# Reading a nanobody interface with a carrier domain

The target is a carrier domain-containing protein from Actinomycetes, possibly a single domain of it: MWDESFGELLRKHLPLLESGDELTPDLSLRDFGLDSMGMVSLLSSLEDMYGVRFVDDALNDDNFATPETLWNALAAMR

The starting binder is a nanobody (VHH): QVQLVESGGGLVQPGGSLRLSCAASRSISSMNAMGWYRQAPGKERESVASHVRGSWRIYADSVKGRFTISRDNAKNTVYLQMNSLKPEDTAVYYCTTIEPGSYELSWGQGTQVTVSS

The two are predicted to dock like this:
Amino acid sequence: MWDESFGELLRKHLPLLESGDELTPDLSLRDFGLDSMGMVSLLSSLEDMYGVRFVDDALNDDNFATPETLWNALAAMR
Amino acid sequence: QVQLVESGGGLVQPGGSLRLSCAASRSISSMNAMGWYRQAPGKERESVASHVRGSWRIYADSVKGRFTISRDNAKNTVYLQMNSLKPEDTAVYYCTTIEPGSYELSWGQGTQVTVSS
Repeated sequence: MWDESFGELLRKHLPLLESGDELTPDLSLRDFGLDSMGMVSLLSSLEDMYGVRFVDDALNDDNFATPETLWNALAAMR
Repeated sequence: QVQLVESGGGLVQPGGSLRLSCAASRSISSMNAMGWYRQAPGKERESVASHVRGSWRIYADSVKGRFTISRDNAKNTVYLQMNSLKPEDTAVYYCTTIEPGSYELSWGQGTQVTVSS
């Protein structure tokens, strides 16, 4: 499970996820409003927050699909 | 701030092709992503294609297989090759980027693409 800061940051990039809705591990980030440039903004924020840089192979549709896949990709960069 | 200048728009028949160019005032090799949005009259802007650093390219479902984004770092230019154009592709196309250290989009002025028989 991800930490609180990760969940808070994700919610800021998901305009279609309402404040009462659960951020589930398999939630489709794209379906809840994360467009391509939003993904890049989120990427930059994650790199700054956790002090990491995603390697090129980690930058793909699968890793940015859900909170769980993104968290696992981030954890692998740490 | 980076300046983005689009070109290559125009009037084309259905099934035709256009190549849009976006020249940047700074090196594009340092940008985390460059991309294209479009806005048709009376509709919200929608993402069309983005080239994220490395080799990650993201396309809207409506253009997959027809549009290709690419870039030329030596010319500080990103391209959108648009093939098999349809009337529903008619829109103003905007080049966008996120500069290093920024979380906000920078936008070009836009170029009109009209697909009409």

The site centres on a helical stretch of the target bearing Ser36, Met37, Met39, Val40, Leu43, Ser44 and Glu47. Nearby loops contribute Asp35, Phe54, Leu59 and Asn60. Numbering is sequential along each chain, without an antibody scheme.

All structures and outcomes here are computed, with no experimental confirmation. Each candidate is made from, and compared with, the best design so far, called the incumbent. Edited residues always belong to the binder.

## CDR2 along the target helix

The first edit is Arg53 to Asp. This arginine forms a salt bridge with target Glu47, hydrogen-bonds to the target's Phe54 backbone, and touches target Leu59 and the like-charged target Arg53. The candidate underperforms in silico. Aspartate keeps the Leu59 contact but loses both bonds and sits near target Asp56, probably trading attraction for repulsion.

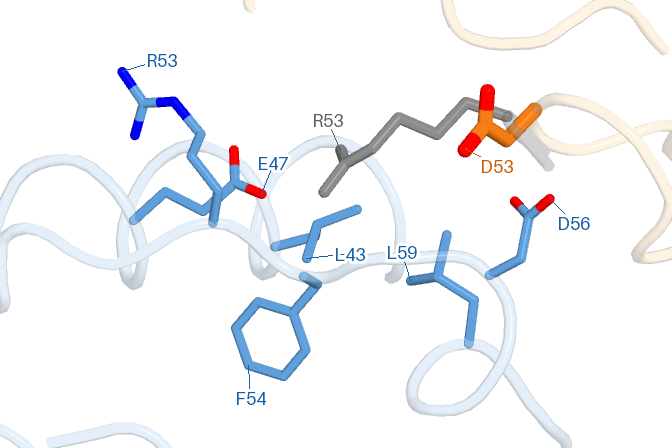
Arg53 to Asp near target Glu47, Phe54 and Asp56, with the old side chain gray, the new one orange and target residues blue. These views use one predicted model apiece and draw its polar contacts as dashes; the discussion ignores those that don't recur across predictions.

Next comes Val52 to Ile, where the valine rests against target Val40. Predicted binding is essentially unchanged. Isoleucine touches the same residue, so its extra carbon seems to add little in this setting.

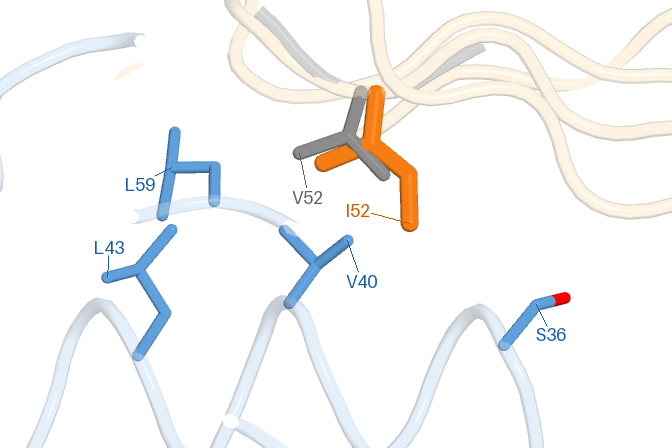
Val52 to Ile, with target Ser36, Val40 and Leu43.

Ser50 to Trp replaces a hydrogen bond partner of target Ser36. The candidate performs on a par with the incumbent in silico. The ring lies against target Ser36, Met37 and Val40, perhaps offsetting the loss of that bond and another between binder Tyr37 and target Asp35.

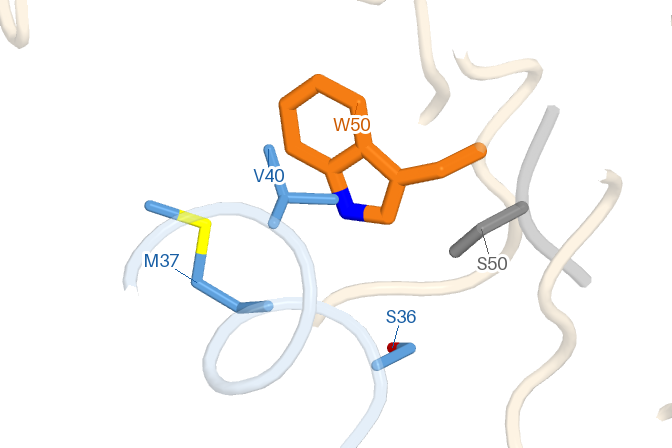
Ser50 to Trp, with target Ser36, Met37 and Val40.

## Across the three CDRs

One candidate combines Gly54 to Ser, Ile58 to Phe, Ile98 to Val and Tyr103 to His. On the target, the glycine grazes Asp56, Ile58 touches Ser36, and Ile98 covers Met37, Val40 and Ser41. The tyrosine meets Ser44 and Ser45 and hydrogen-bonds to Ser41 and Asp48. No change in affinity is expected. Ser54 gains a bond to target Asp56 and His103 keeps the tyrosine's partners, but Val98 leaves target Met37 and binder Trp56 loses its bond to target Asp61. These shifts may cancel.

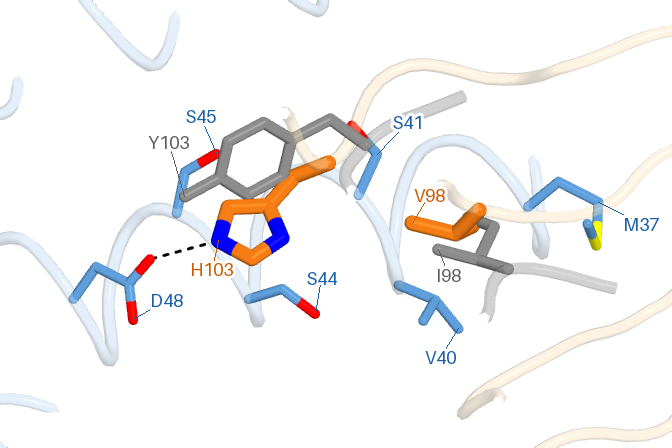
Tyr103 to His and Ile98 to Val, with target Val40, Ser41, Ser44 and Asp48.

Another combines Asn32 to Leu, Tyr59 to Thr, Thr97 to Pro and Ile98 to Val. The asparagine hydrogen-bonds to target Ser44, the tyrosine and threonine skim target Arg30 and Met37 respectively, and Ile98 sits as before. The prediction is again level. Leu32 meets target Val40, Leu43 and Ser44, Val98 retains only Val40, and Thr59 and Pro97 make no lasting contact. New packing plausibly balances what is lost.

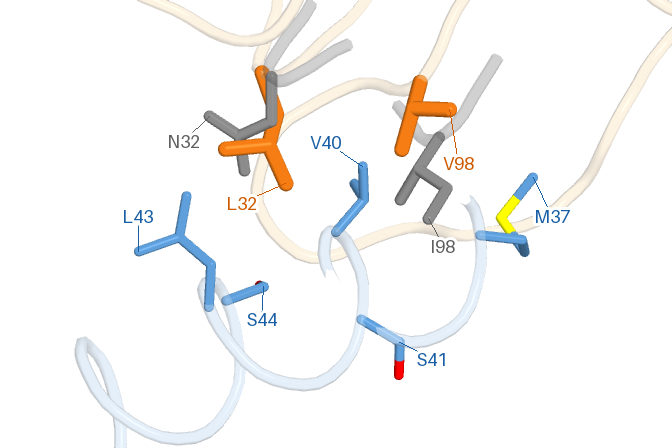
Asn32 to Leu and Ile98 to Val, with target Val40, Leu43 and Ser44.

Ala33 to Pro alters a CDR1 residue nestled against target Met37 and Val40. This edit is predicted to weaken binding. Proline keeps both contacts, but binder Asn32 loses its bond to target Ser44. Proline's constrained backbone and missing amide hydrogen may disturb the loop.

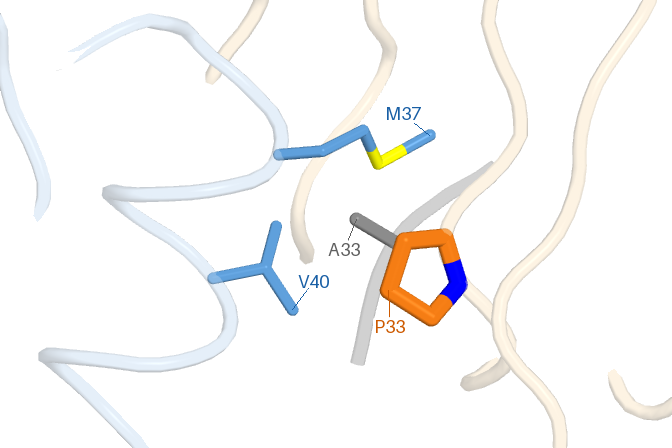
Ala33 to Pro, with target Met37 and Val40.

Asn32 to Asp, Trp56 to Met, Pro100 to Ser and Tyr103 to Ser arrive together. The tryptophan spans target Met39, Leu59, Asn60 and Phe64 and hydrogen-bonds to Asp61. The proline has no regular partner, while Asn32 and Tyr103 lie around target Ser44. The result is a predicted loss. Met56 only brushes target Leu59, Asp32 loses the Ser44 bond, Ser103 holds only Ser41, and Ser100 stays unengaged. Removing the aromatic surfaces is a likely cause, though no edit is isolated.

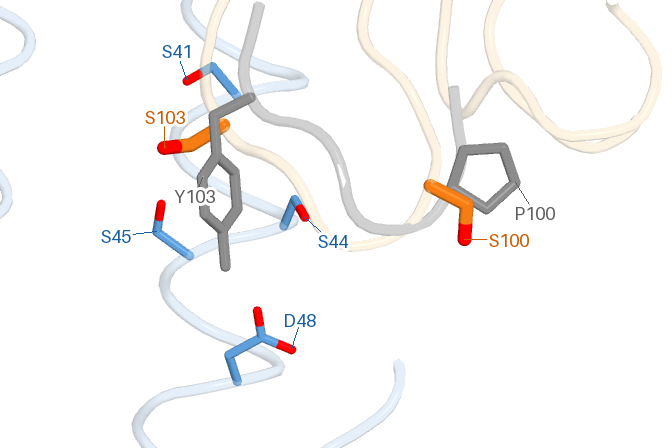
Tyr103 to Ser and Pro100 to Ser, with target Ser41, Ser44, Ser45 and Asp48.

Leu105 to Ile changes a CDR3 residue that leans on target Met37. Computed binding holds steady. The contact persists, suggesting that either hydrophobic shape serves here.

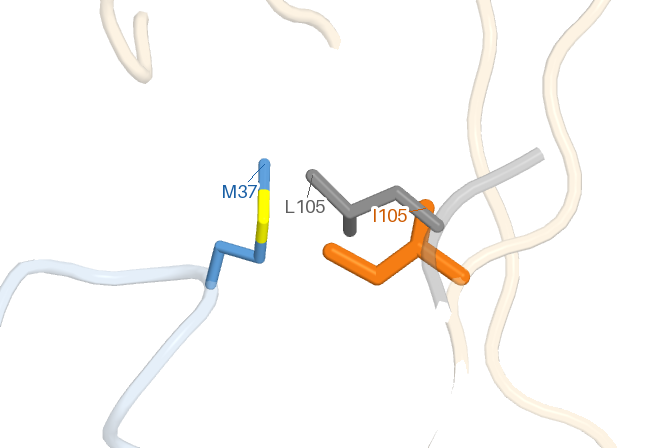
Leu105 to Ile, with target Met37.

## The surface from target Ser36 to Glu47

Arg53 to Trp replaces the partner of target Glu47 and Phe54 with an aromatic ring. It is expected to reduce affinity sharply. No reliable binding arrangement emerges, so new contacts cannot be read. Tryptophan presumably cannot reproduce arginine's flexible reach and charged tip.

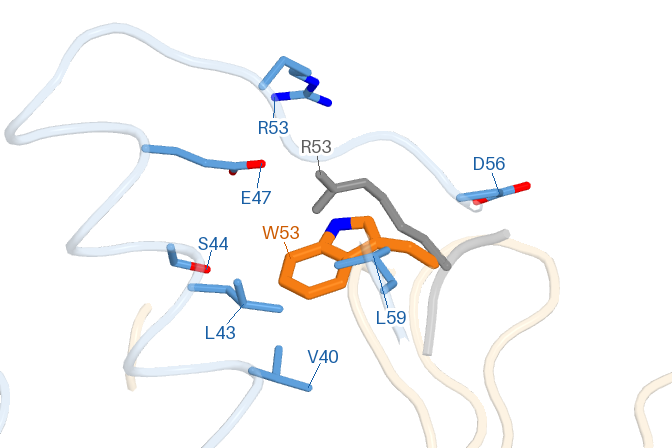
Arg53 to Trp, with target Leu43, Glu47, Asp56 and Leu59.

Ala33 to Leu enlarges the side chain facing target Met37 and Val40. The candidate outperforms the incumbent in silico and replaces it. Leucine touches target Ser36 and Val40, and binder Arg53 now meets target Leu43, although binder Asn32 and Tyr37 lose hydrogen bonds. Leucine probably fills the space better than alanine without proline's backbone constraint.

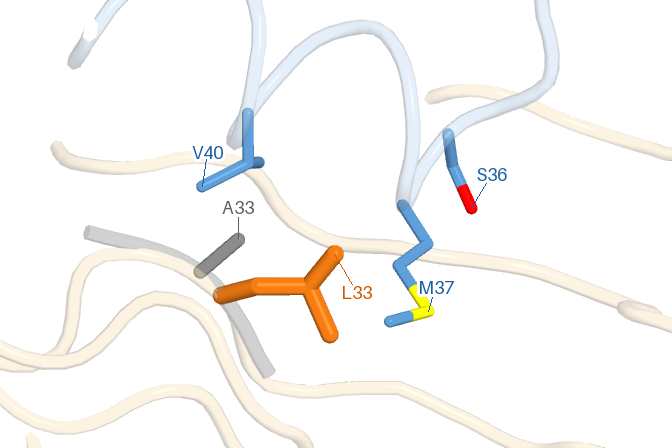
Ala33 to Leu, with target Ser36, Met37 and Val40.

Val52 to Ile returns, now alongside Leu33, with the valine still against target Val40. This time it is predicted to strengthen binding, and it is carried forward. Isoleucine reaches target Ser36 and Met39 as well as Val40, though binder Tyr59 loses a backbone bond to target Arg30. Only Leu33 distinguishes this setting from the earlier one, so it likely shifts the fit enough for the extra carbon to matter.

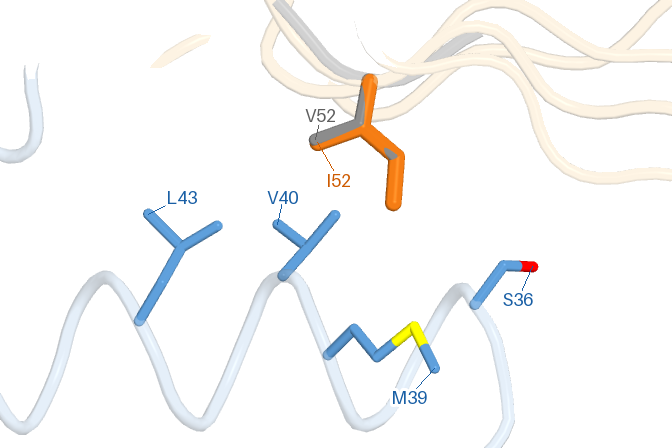
Val52 to Ile, with target Ser36, Met39 and Val40.

Ser50 to Arg puts a long, charged side chain where serine bonds to target Ser36. A large predicted loss follows. The nanobody docks differently, with Arg50 forming salt bridges to target Glu18 and Asp21. Since tryptophan was tolerated earlier, burying a charge seems a likelier problem than bulk alone.

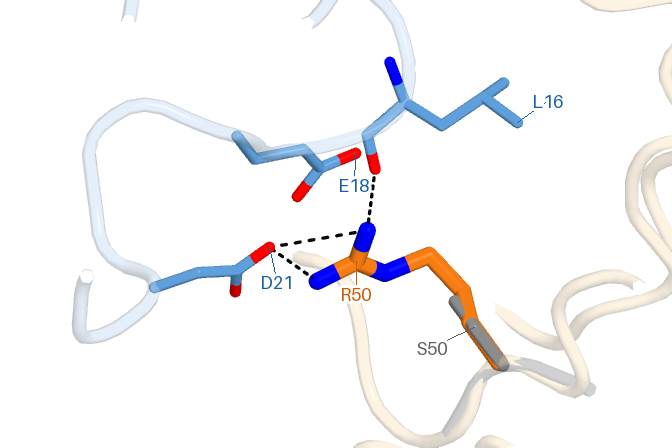
Ser50 to Arg near target Glu18 and Asp21, with the old binder laid onto the new pose.

## CDR2 and its neighbours

Ile58 to Val trims a residue that now touches target Met39. The edit is expected to enhance affinity and joins the incumbent. Valine keeps that contact, and the backbone bond from binder Tyr59 to target Arg30 returns. The smaller side chain may let this strand settle.

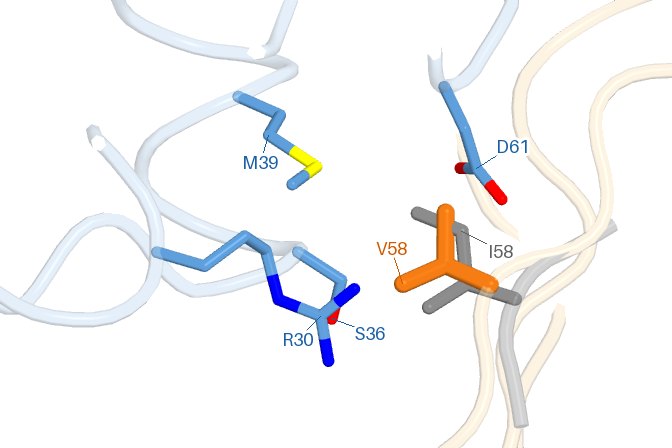
Ile58 to Val, with target Arg30, Ser36 and Met39.

The next candidate carries Asn32 to Tyr, Ser50 to Thr, Ile52 to Leu and Ser55 to Lys. On the target, the asparagine now touches Val40, Ser50 bonds to Ser36, the isoleucine covers Ser36, Met39 and Val40, and Ser55 bonds to Asp56. The combination underperforms in silico. Tyr32 and Thr50 keep their partners, but Leu52 retains only target Met39 and Lys55 disengages. Thinner packing and lost bonds to Asp56 could both contribute.

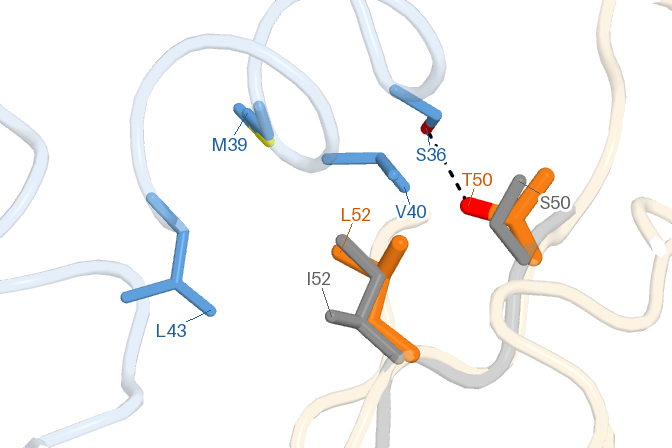
Ile52 to Leu and Ser50 to Thr, with target Ser36, Met39 and Val40.

Arg53 to Lys preserves the charge of the residue that pairs with target Glu47 and touches Leu59. Binding is predicted to weaken greatly. Lysine lies against target Leu43 and Leu59 but forms no salt bridge. Charge alone appears insufficient, and arginine's longer reach and broad guanidinium group are probably what suit this spot.

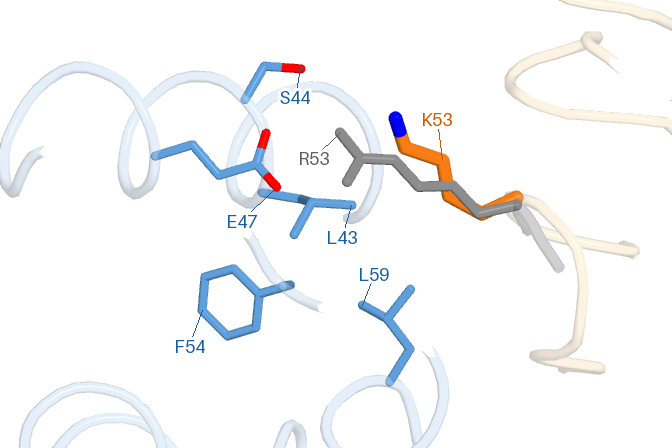
Arg53 to Lys, with target Leu43, Glu47 and Leu59.

## The rim of the interface

Met31 to Phe, Asn32 to Asp, Met34 to Val and Tyr59 to Ile come as a set. Neither methionine consistently touches the target, the asparagine meets target Val40, and the tyrosine's backbone bonds to target Arg30. The set gives a predicted gain and becomes the incumbent. Phe31 and Val34 remain out of contact, Asp32 grazes Val40, and Ile59 keeps the backbone bond. Elsewhere, binder Leu33 gains target Met37 and binder Tyr37 regains its bond to target Asp35. The benefit may be indirect, and no single edit can claim it.

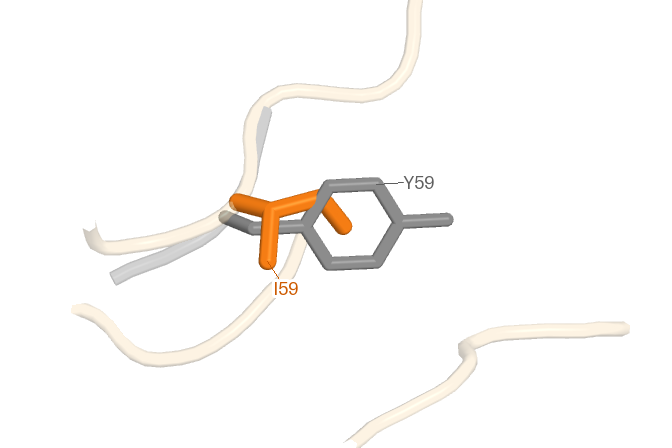
Tyr59 to Ile, with no target residue close enough to be drawn.

Tyr103 to Gln removes a ring that now rests on target Val40 and Ser44. The candidate matches the incumbent in silico, and tyrosine stays. Glutamine makes only glancing contact with both, suggesting that the ring contributes little in this setting.

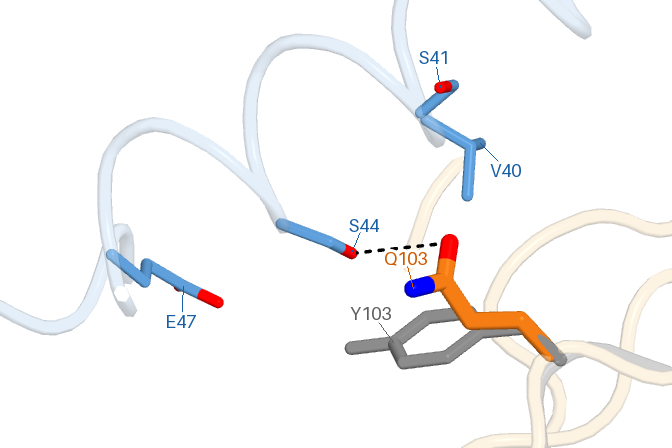
Tyr103 to Gln, with target Val40 and Ser44.

## What the target asks of a binder

The best design carries Phe31, Asp32, Leu33, Val34, Ile52, Val58 and Ile59. It far outperforms the starting nanobody in silico, and its interface is predicted with confidence.

Its sequence is: QVQLVESGGGLVQPGGSLRLSCAASRSISSFDLVGWYRQAPGKERESVASHIRGSWRVIADSVKGRFTISRDNAKNTVYLQMNSLKPEDTAVYYCTTIEPGSYELSWGQGTQVTVSS

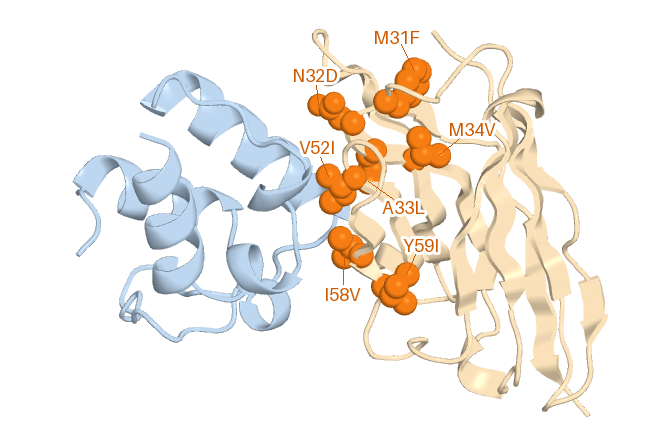
The final complex, with the target pale blue, the binder pale orange and side chains that differ from the start as orange spheres.

The predictions favor aliphatic side chains over target Met37, Met39 and Val40: binder Leu33 paired with Ile52, and a compact Val58. They favor arginine at binder position 53, reaching target Glu47 and the Phe54 backbone, since aspartate, tryptophan and lysine all fall short.

Binder Trp56, spanning target Met39, Leu59 and Phe64, looks worth keeping, although it is never edited alone. Binder Tyr37 and Ser50 supply modelled hydrogen bonds to target Asp35 and Ser36, while binder positions 103 and 105 allow some variation. In the binder, the predictions argue against proline at 33, arginine at 50 and replacing Arg53, even with another positive residue.